Researcher: The target is a protein of the ribosomal L7Ae/L30e/S12e/Gadd45 family, and the starting design is a helical minibinder of 86 residues.

Target sequence: MIKEDKIISMLGLAQKAGKIVSGELSVEKAVKSGNAKLLIIATDCSESTKKGYRDMAAYYNVEIYETFSKDQLGHCIGKVYRAALALTDSGFSNTVKKLLSS

Starting design: MSKLKKLKKELKELKKVLRILYALYRSSDKQAYENGNLEKYKSLREELLSLIREQKEEVRKQKKKVKKKKGGGDDDDDDEEEEDDD

The two are predicted to dock like this:
Amino acid sequence: MIKEDKIISMLGLAQKAGKIVSGELSVEKAVKSGNAKLLIIATDCSESTKKGYRDMAAYYNVEIYETFSKDQLGHCIGKVYRAALALTDSGFSNTVKKLLSS
Amino acid sequence: MSKLKKLKKELKELKKVLRILYALYRSSDKQAYENGNLEKYKSLREELLSLIREQKEEVRKQKKKVKKKKGGGDDDDDDEEEEDDD
Repeated sequence: MIKEDKIISMLGLAQKAGKIVSGELSVEKAVKSGNAKLLIIATDCSESTKKGYRDMAAYYNVEIYETFSKDQLGHCIGKVYRAALALTDSGFSNTVKKLLSS
Repeated sequence: MSKLKKLKKELKELKKVLRILYALYRSSDKQAYENGNLEKYKSLREELLSLIREQKEEVRKQKKKVKKKKGGGDDDDDDEEEEDDD
């Protein structure tokens, strides 16, 4: 499997384990409450949307990565399109970060 | 707080994810297997095992590095290592 497929599959596993939050309000709530351990936002969001997530992640000290399309993020968790995913488990977050860094 | 402690924590977290993978796929739920999840399971398992091997090596290197720097003095208080994984 190529690297991107491995990360997508791992996100799917995290969703099955109940460790992903998606949807703008749910992600925002998870970040502000300290439950979000890693934030992934889609590369094809507007710059305004990306800035909003970056600013929020910086304020609440949450690591953030811009990778994958909205289509990819949605489908890896069984949805259509998602601008952002928040991982709520440190184990999955650490694993995904290791895969993202070559 | 130390580099060694952080590496050991990351190793425990990788092992936890592997246990979750095993738990979710140990179920004999036929529908979980019908959508091709077996191939994804095998690929995820191999990837996690590879990451765990790499992390174990990083822990080993760091233990060795710390031991050399201290010249045999060992007053680190965090050493409940391993041992318990069976």

Where does the binder sit?

Modeller: Its first and third helices lie against a mostly helical site, formed by the target's stretches from Met1 to Ala17 and Asp89 to Leu99. Met10, Leu13, Phe92 and Leu99 offer nonpolar surface there, and Lys6, Lys16 and Lys98 bring positive charge. All structures and binding changes here are computed predictions, not experimental observations.

Researcher: The first trial is Leu51Gln, in the binder's third helix. The leucine rests against the target's Lys98 and Leu99. What happens?

Modeller: It ranks better and becomes the parent. Gln51 hydrogen-bonds to the backbone of target Thr95 and lies against Thr95 and Lys98. Binder Leu48 also reaches Thr95, though some first-helix contacts fade, including a salt bridge to target Asp89. A neutral, polar side chain probably suits this partly polar spot.

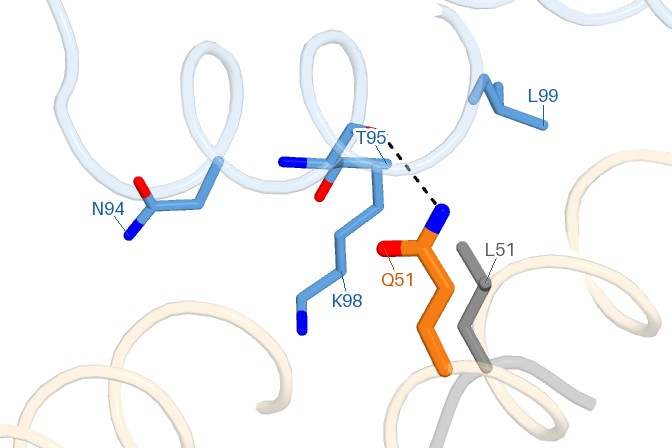
Leu51Gln beside target Thr95, Lys98 and Leu99, with the old side chain gray, the new one orange and target residues blue. Throughout, dashed lines are the polar contacts of just the one model drawn; only those that persist from model to model count as bonds in the text.

Researcher: What about Glu39Gln? That third-helix glutamate has no lasting contact with the target.

Modeller: The variant ranks far worse, and its placement on the target becomes uncertain. Interface contacts don't explain this.

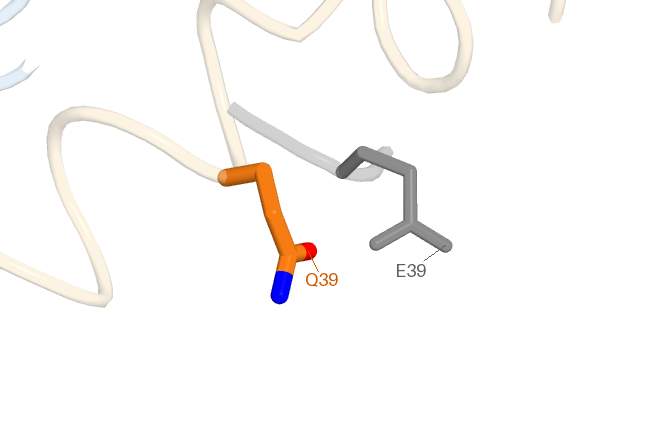
Glu39Gln overlaid on the parent's pose, with no target residue near enough to show.

Researcher: In the first helix, Leu24 leans on the target's Lys16. How does Leu24Lys fare?

Modeller: It is expected to hurt badly. No reliable binding arrangement emerges. Leucine may be covering the hydrocarbon part of the target's lysine, a job less suited to a polar residue, particularly one of like charge.

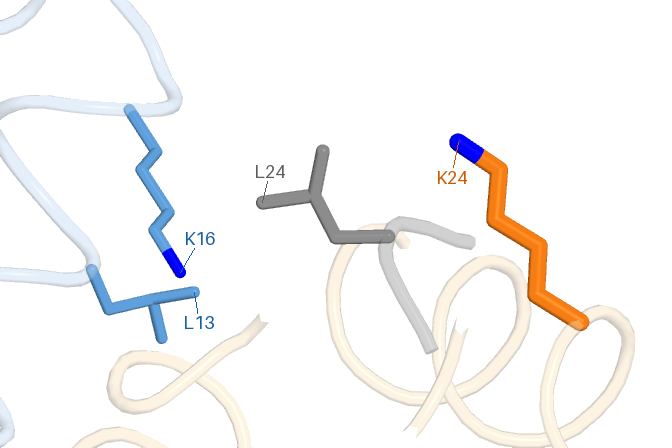
Leu24Lys overlaid on the parent's pose, near target Leu13 and Lys16.

Researcher: Glu47, in the third helix, touches the target's Lys6 and Leu99 and forms a salt bridge with that lysine. And Glu47Asp?

Modeller: That ranks far worse. Aspartate keeps the salt bridge but no longer packs against either residue, and binder Leu14 and Leu48 lose target Thr95. Being one methylene shorter, it apparently supplies the charge without filling the space.

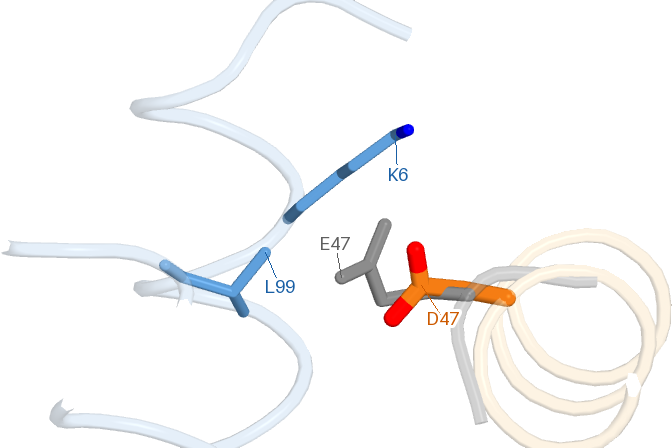
Glu47Asp with target Lys6 and Leu99.

Researcher: The binder's own Lys16, in the first helix, only grazes target Asp89. What does Lys16Asp do?

Modeller: The prediction is that it hurts a great deal. Asp16 has no persistent target contact, and binder Leu48 comes off target Thr95. Putting a negative charge near Asp89 could cause repulsion, even where direct contact was faint.

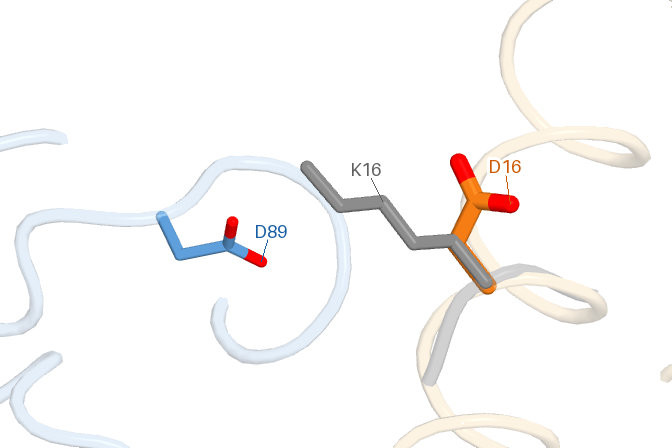
Binder mutation Lys16Asp with target Asp89.

Researcher: Next door, Val17 sits against the target's Gly91 and Phe92. How does Val17Ile compare with the parent?

Modeller: It ranks far worse, with no dependable pose. Glycine lets a neighbouring helix come very close, so there may be no room for even one extra carbon.

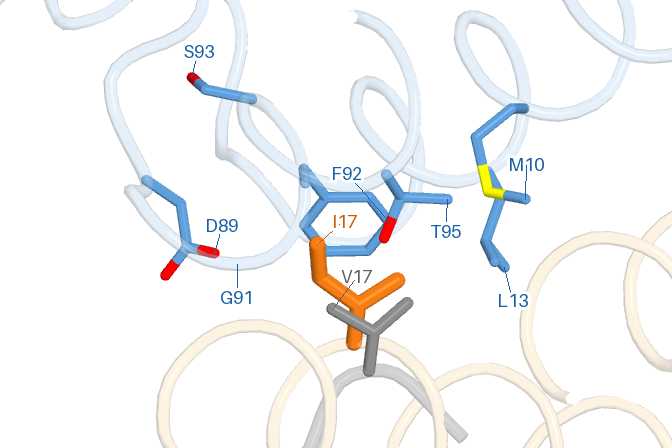
Val17Ile overlaid on the parent's pose, among target residues including Gly91, Phe92 and Thr95.

Researcher: Take Gln51Trp. The parent's glutamine bonds to the backbone of target Thr95 and touches Thr95 and Lys98.

Modeller: Tryptophan is expected to hurt. It covers target Thr95, Lys98 and Leu99, but the hydrogen bond goes and surrounding contacts shift, with binder Glu47 losing Leu99. The bulky, mostly nonpolar ring seems to disturb its neighbours without replacing what glutamine offered.

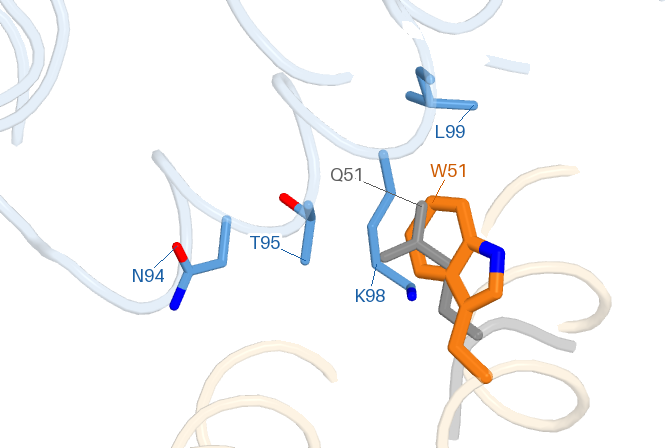
Gln51Trp with target Asn94, Thr95, Lys98 and Leu99.

Researcher: And Gln51Ile, replacing the same glutamine against target Thr95 and Lys98?

Modeller: This ranks worse. Isoleucine touches only Lys98, while binder Leu44 loses target Met10 and Leu13. Together with leucine and tryptophan, it suggests that hydrophobic side chains are a poorer match here.

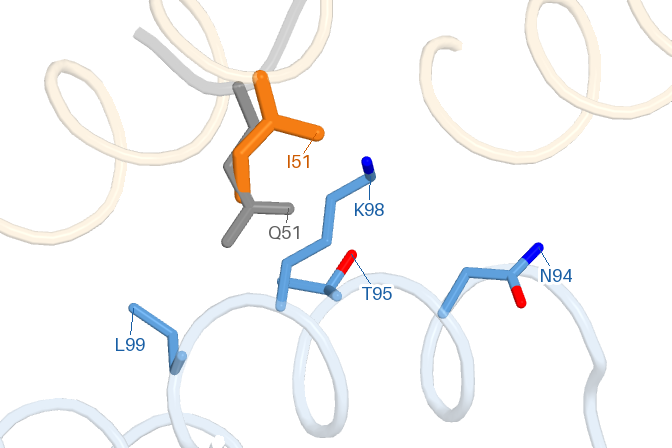
Gln51Ile with target Asn94, Thr95, Lys98 and Leu99.

Researcher: Back at Leu24, which rests on target Lys16, what comes of Leu24His?

Modeller: It ranks far below the parent, and the complex cannot be placed with confidence. Histidine is usually neutral, so charge repulsion alone is unlikely to explain both mutations here. Losing leucine's nonpolar surface and shape would fit both.

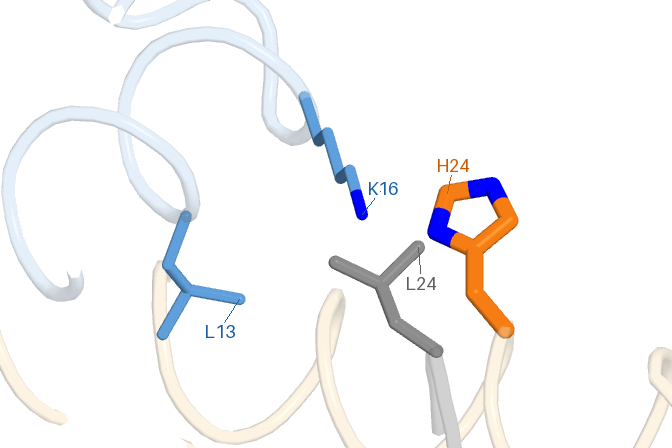
Leu24His overlaid on the parent's pose, near target Leu13 and Lys16.

Researcher: Leu44, in the third helix, nestles against the target's Ser9, Met10 and Leu13. What is the outlook for Leu44Gln?

Modeller: Expect it to hurt severely. The prediction settles on no clear pose. This mutation puts an amide against a largely greasy patch, where it would probably shed water without finding enough hydrogen-bond partners.

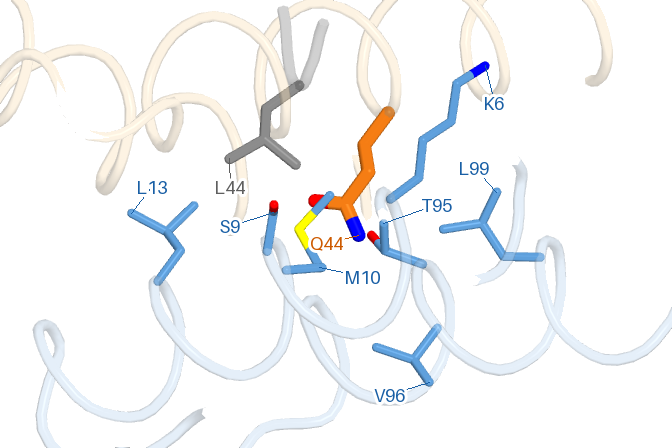
Leu44Gln overlaid on the parent's pose, among target residues including Ser9, Met10 and Leu13.

Researcher: Glu10, in the first helix, just brushes target Asn94. How about Glu10Tyr?

Modeller: Tyrosine ranks far worse and leaves the docking uncertain. So faint a contact doesn't account for that, although losing negative charge near target Lys98 might contribute.

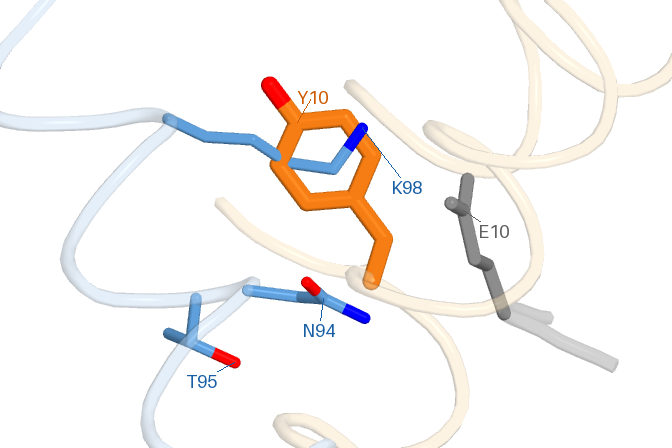
Glu10Tyr overlaid on the parent's pose, near target Asn94, Thr95 and Lys98.

Researcher: Consider Glu47Gln. The glutamate pairs with the charge of target Lys6 and lies along Lys6 and Leu99.

Modeller: It ranks worse, though by less than aspartate does. Gln47 keeps Leu99 but loses Lys6, and binder Leu48 loses target Thr95. The comparison suggests that both length and charge matter, with length perhaps the more important.

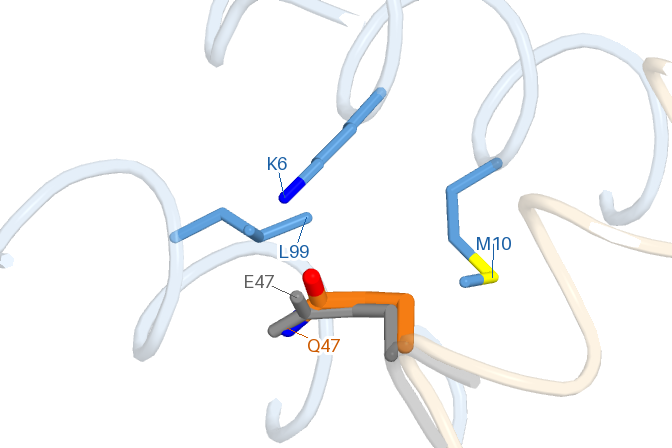
Glu47Gln with target Lys6, Met10 and Leu99.

Researcher: Glu57, further along the third helix, makes no sustained contact with the target. What does Glu57Ala change?

Modeller: The ranking is about the same, and the parent stays. Alanine doesn't engage the target either. It suits a helix, and presumably this position asks for little else.

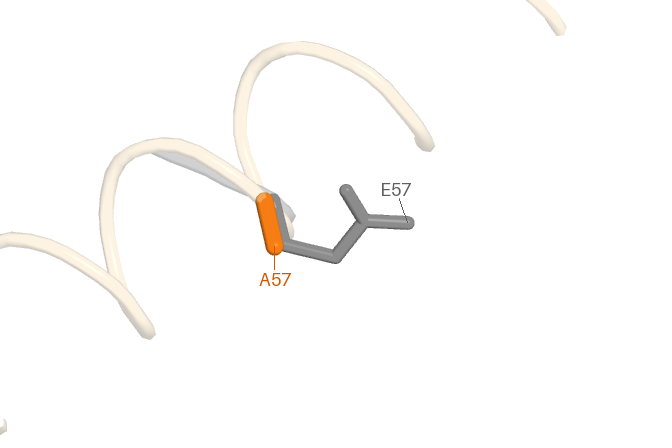
Glu57Ala, with no target residue near enough to show.

Researcher: What of Gln51Glu, swapping the amide that bonds to the backbone of target Thr95, beside Lys98, for a carboxylate?

Modeller: It is expected to hurt greatly. Glu51 touches only Lys98. Binder Glu54 gains a salt bridge to that lysine, but binder Gln55 loses its hydrogen bond to it, and binder Leu14 and Leu48 leave Thr95. A carboxylate cannot donate a hydrogen bond, and its charge is probably unwelcome so near the target's backbone.

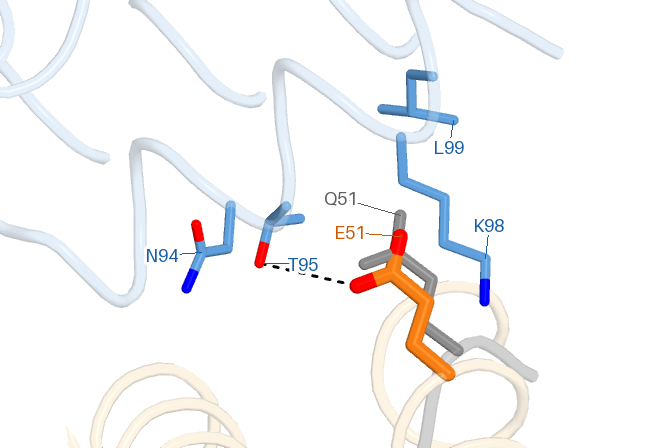
Gln51Glu with target Asn94, Thr95, Lys98 and Leu99.

Researcher: In the parent, first-helix Glu13 hydrogen-bonds to target Asn94. Where does Glu13Tyr land?

Modeller: It ranks far worse, without a trustworthy pose. The large ring may crowd the start of the target's helix around Ser90 and Gly91, where a flexible polar side chain fits.

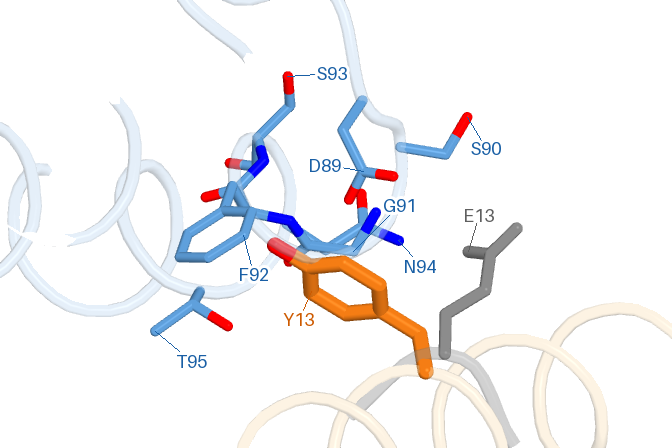
Glu13Tyr overlaid on the parent's pose, near target residues including Ser90, Gly91 and Asn94.

Researcher: Leu21, also in the first helix, contacts target Leu13. What does Leu21Ile bring?

Modeller: It ranks better, so it is carried forward with Gln51 as the new parent. Ile21 keeps Leu13 and adds target Phe92. Binder Leu24 also gains Leu13, while binder Leu44 trades Leu13 for target Lys6 and binder Leu48 loses target Met10. Branching nearer the backbone seems to fit this nonpolar patch more snugly at the same side-chain size.

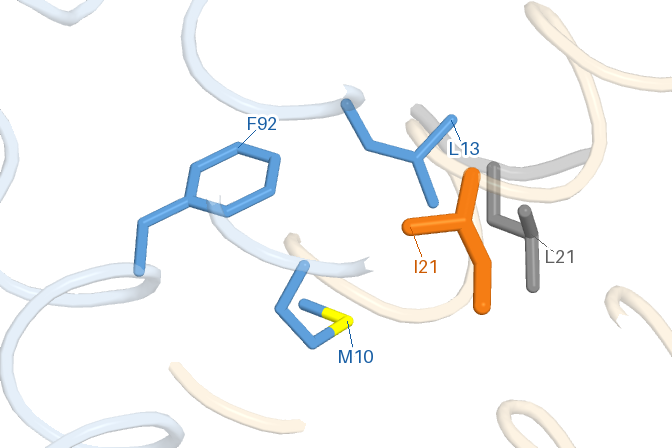
Leu21Ile with target Met10, Leu13 and Phe92.

Researcher: On that parent, Gln51 still bonds to the backbone of target Thr95 and touches Thr95 and Lys98. How does Gln51His do?

Modeller: The two rank about level, and glutamine is retained. His51 touches only Lys98, and binder Glu54 forms a salt bridge to that lysine while binder Gln55 loses its bond to it. The Thr95 hydrogen bond thus looks dispensable, at least with Ile21 present. Neutral polarity may be what the two side chains usefully share.

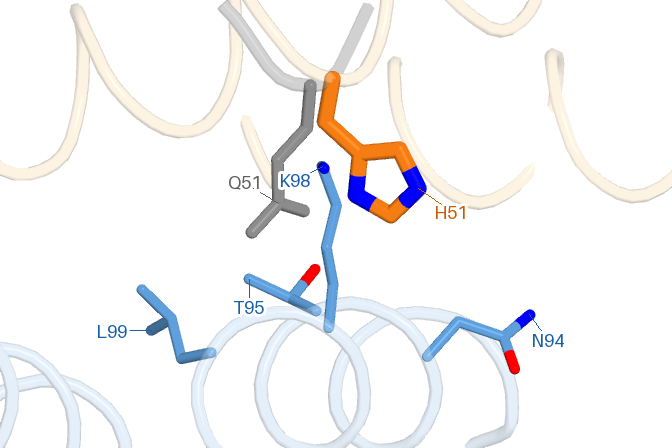
Gln51His with target Asn94, Thr95, Lys98 and Leu99.

Researcher: Which design is best overall?

Modeller: Leu21Ile/Leu51Gln, which ranks far better than the start and has a confidently predicted interface.

Its sequence is: MSKLKKLKKELKELKKVLRIIYALYRSSDKQAYENGNLEKYKSLREELLSQIREQKEEVRKQKKKVKKKKGGGDDDDDDEEEEDDD

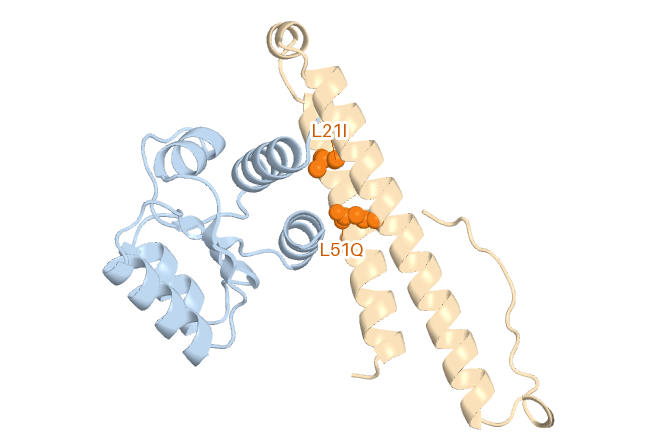
The whole final complex, with the target pale blue, the binder pale orange and the side chains that differ from the start as orange spheres.

Researcher: So what does this target want from a binder?

Modeller: The predictions favor a closely fitted nonpolar centre. On the binder, that means a small valine at 17 against target Gly91 and Phe92, isoleucine at 21 against Leu13 and Phe92, leucine at 24 against Leu13 and Lys16, and leucine at 44 against Ser9 and Met10. Binder Leu14, Ile20 and Leu48 add packing, though they remain untested.

Around that centre, they favor glutamate at binder position 47, long enough to touch target Leu99 while pairing with Lys6, and a neutral polar residue at 51, glutamine or histidine, beside target Lys98. They disfavor extra bulk at 17, polar replacements at 24 and 44, hydrophobic or acidic residues at 51, tyrosine at 10 and 13, and aspartate at 16. Even away from the interface, caution is warranted: binder Glu57 tolerates alanine, but Glu39 is predicted not to tolerate glutamine.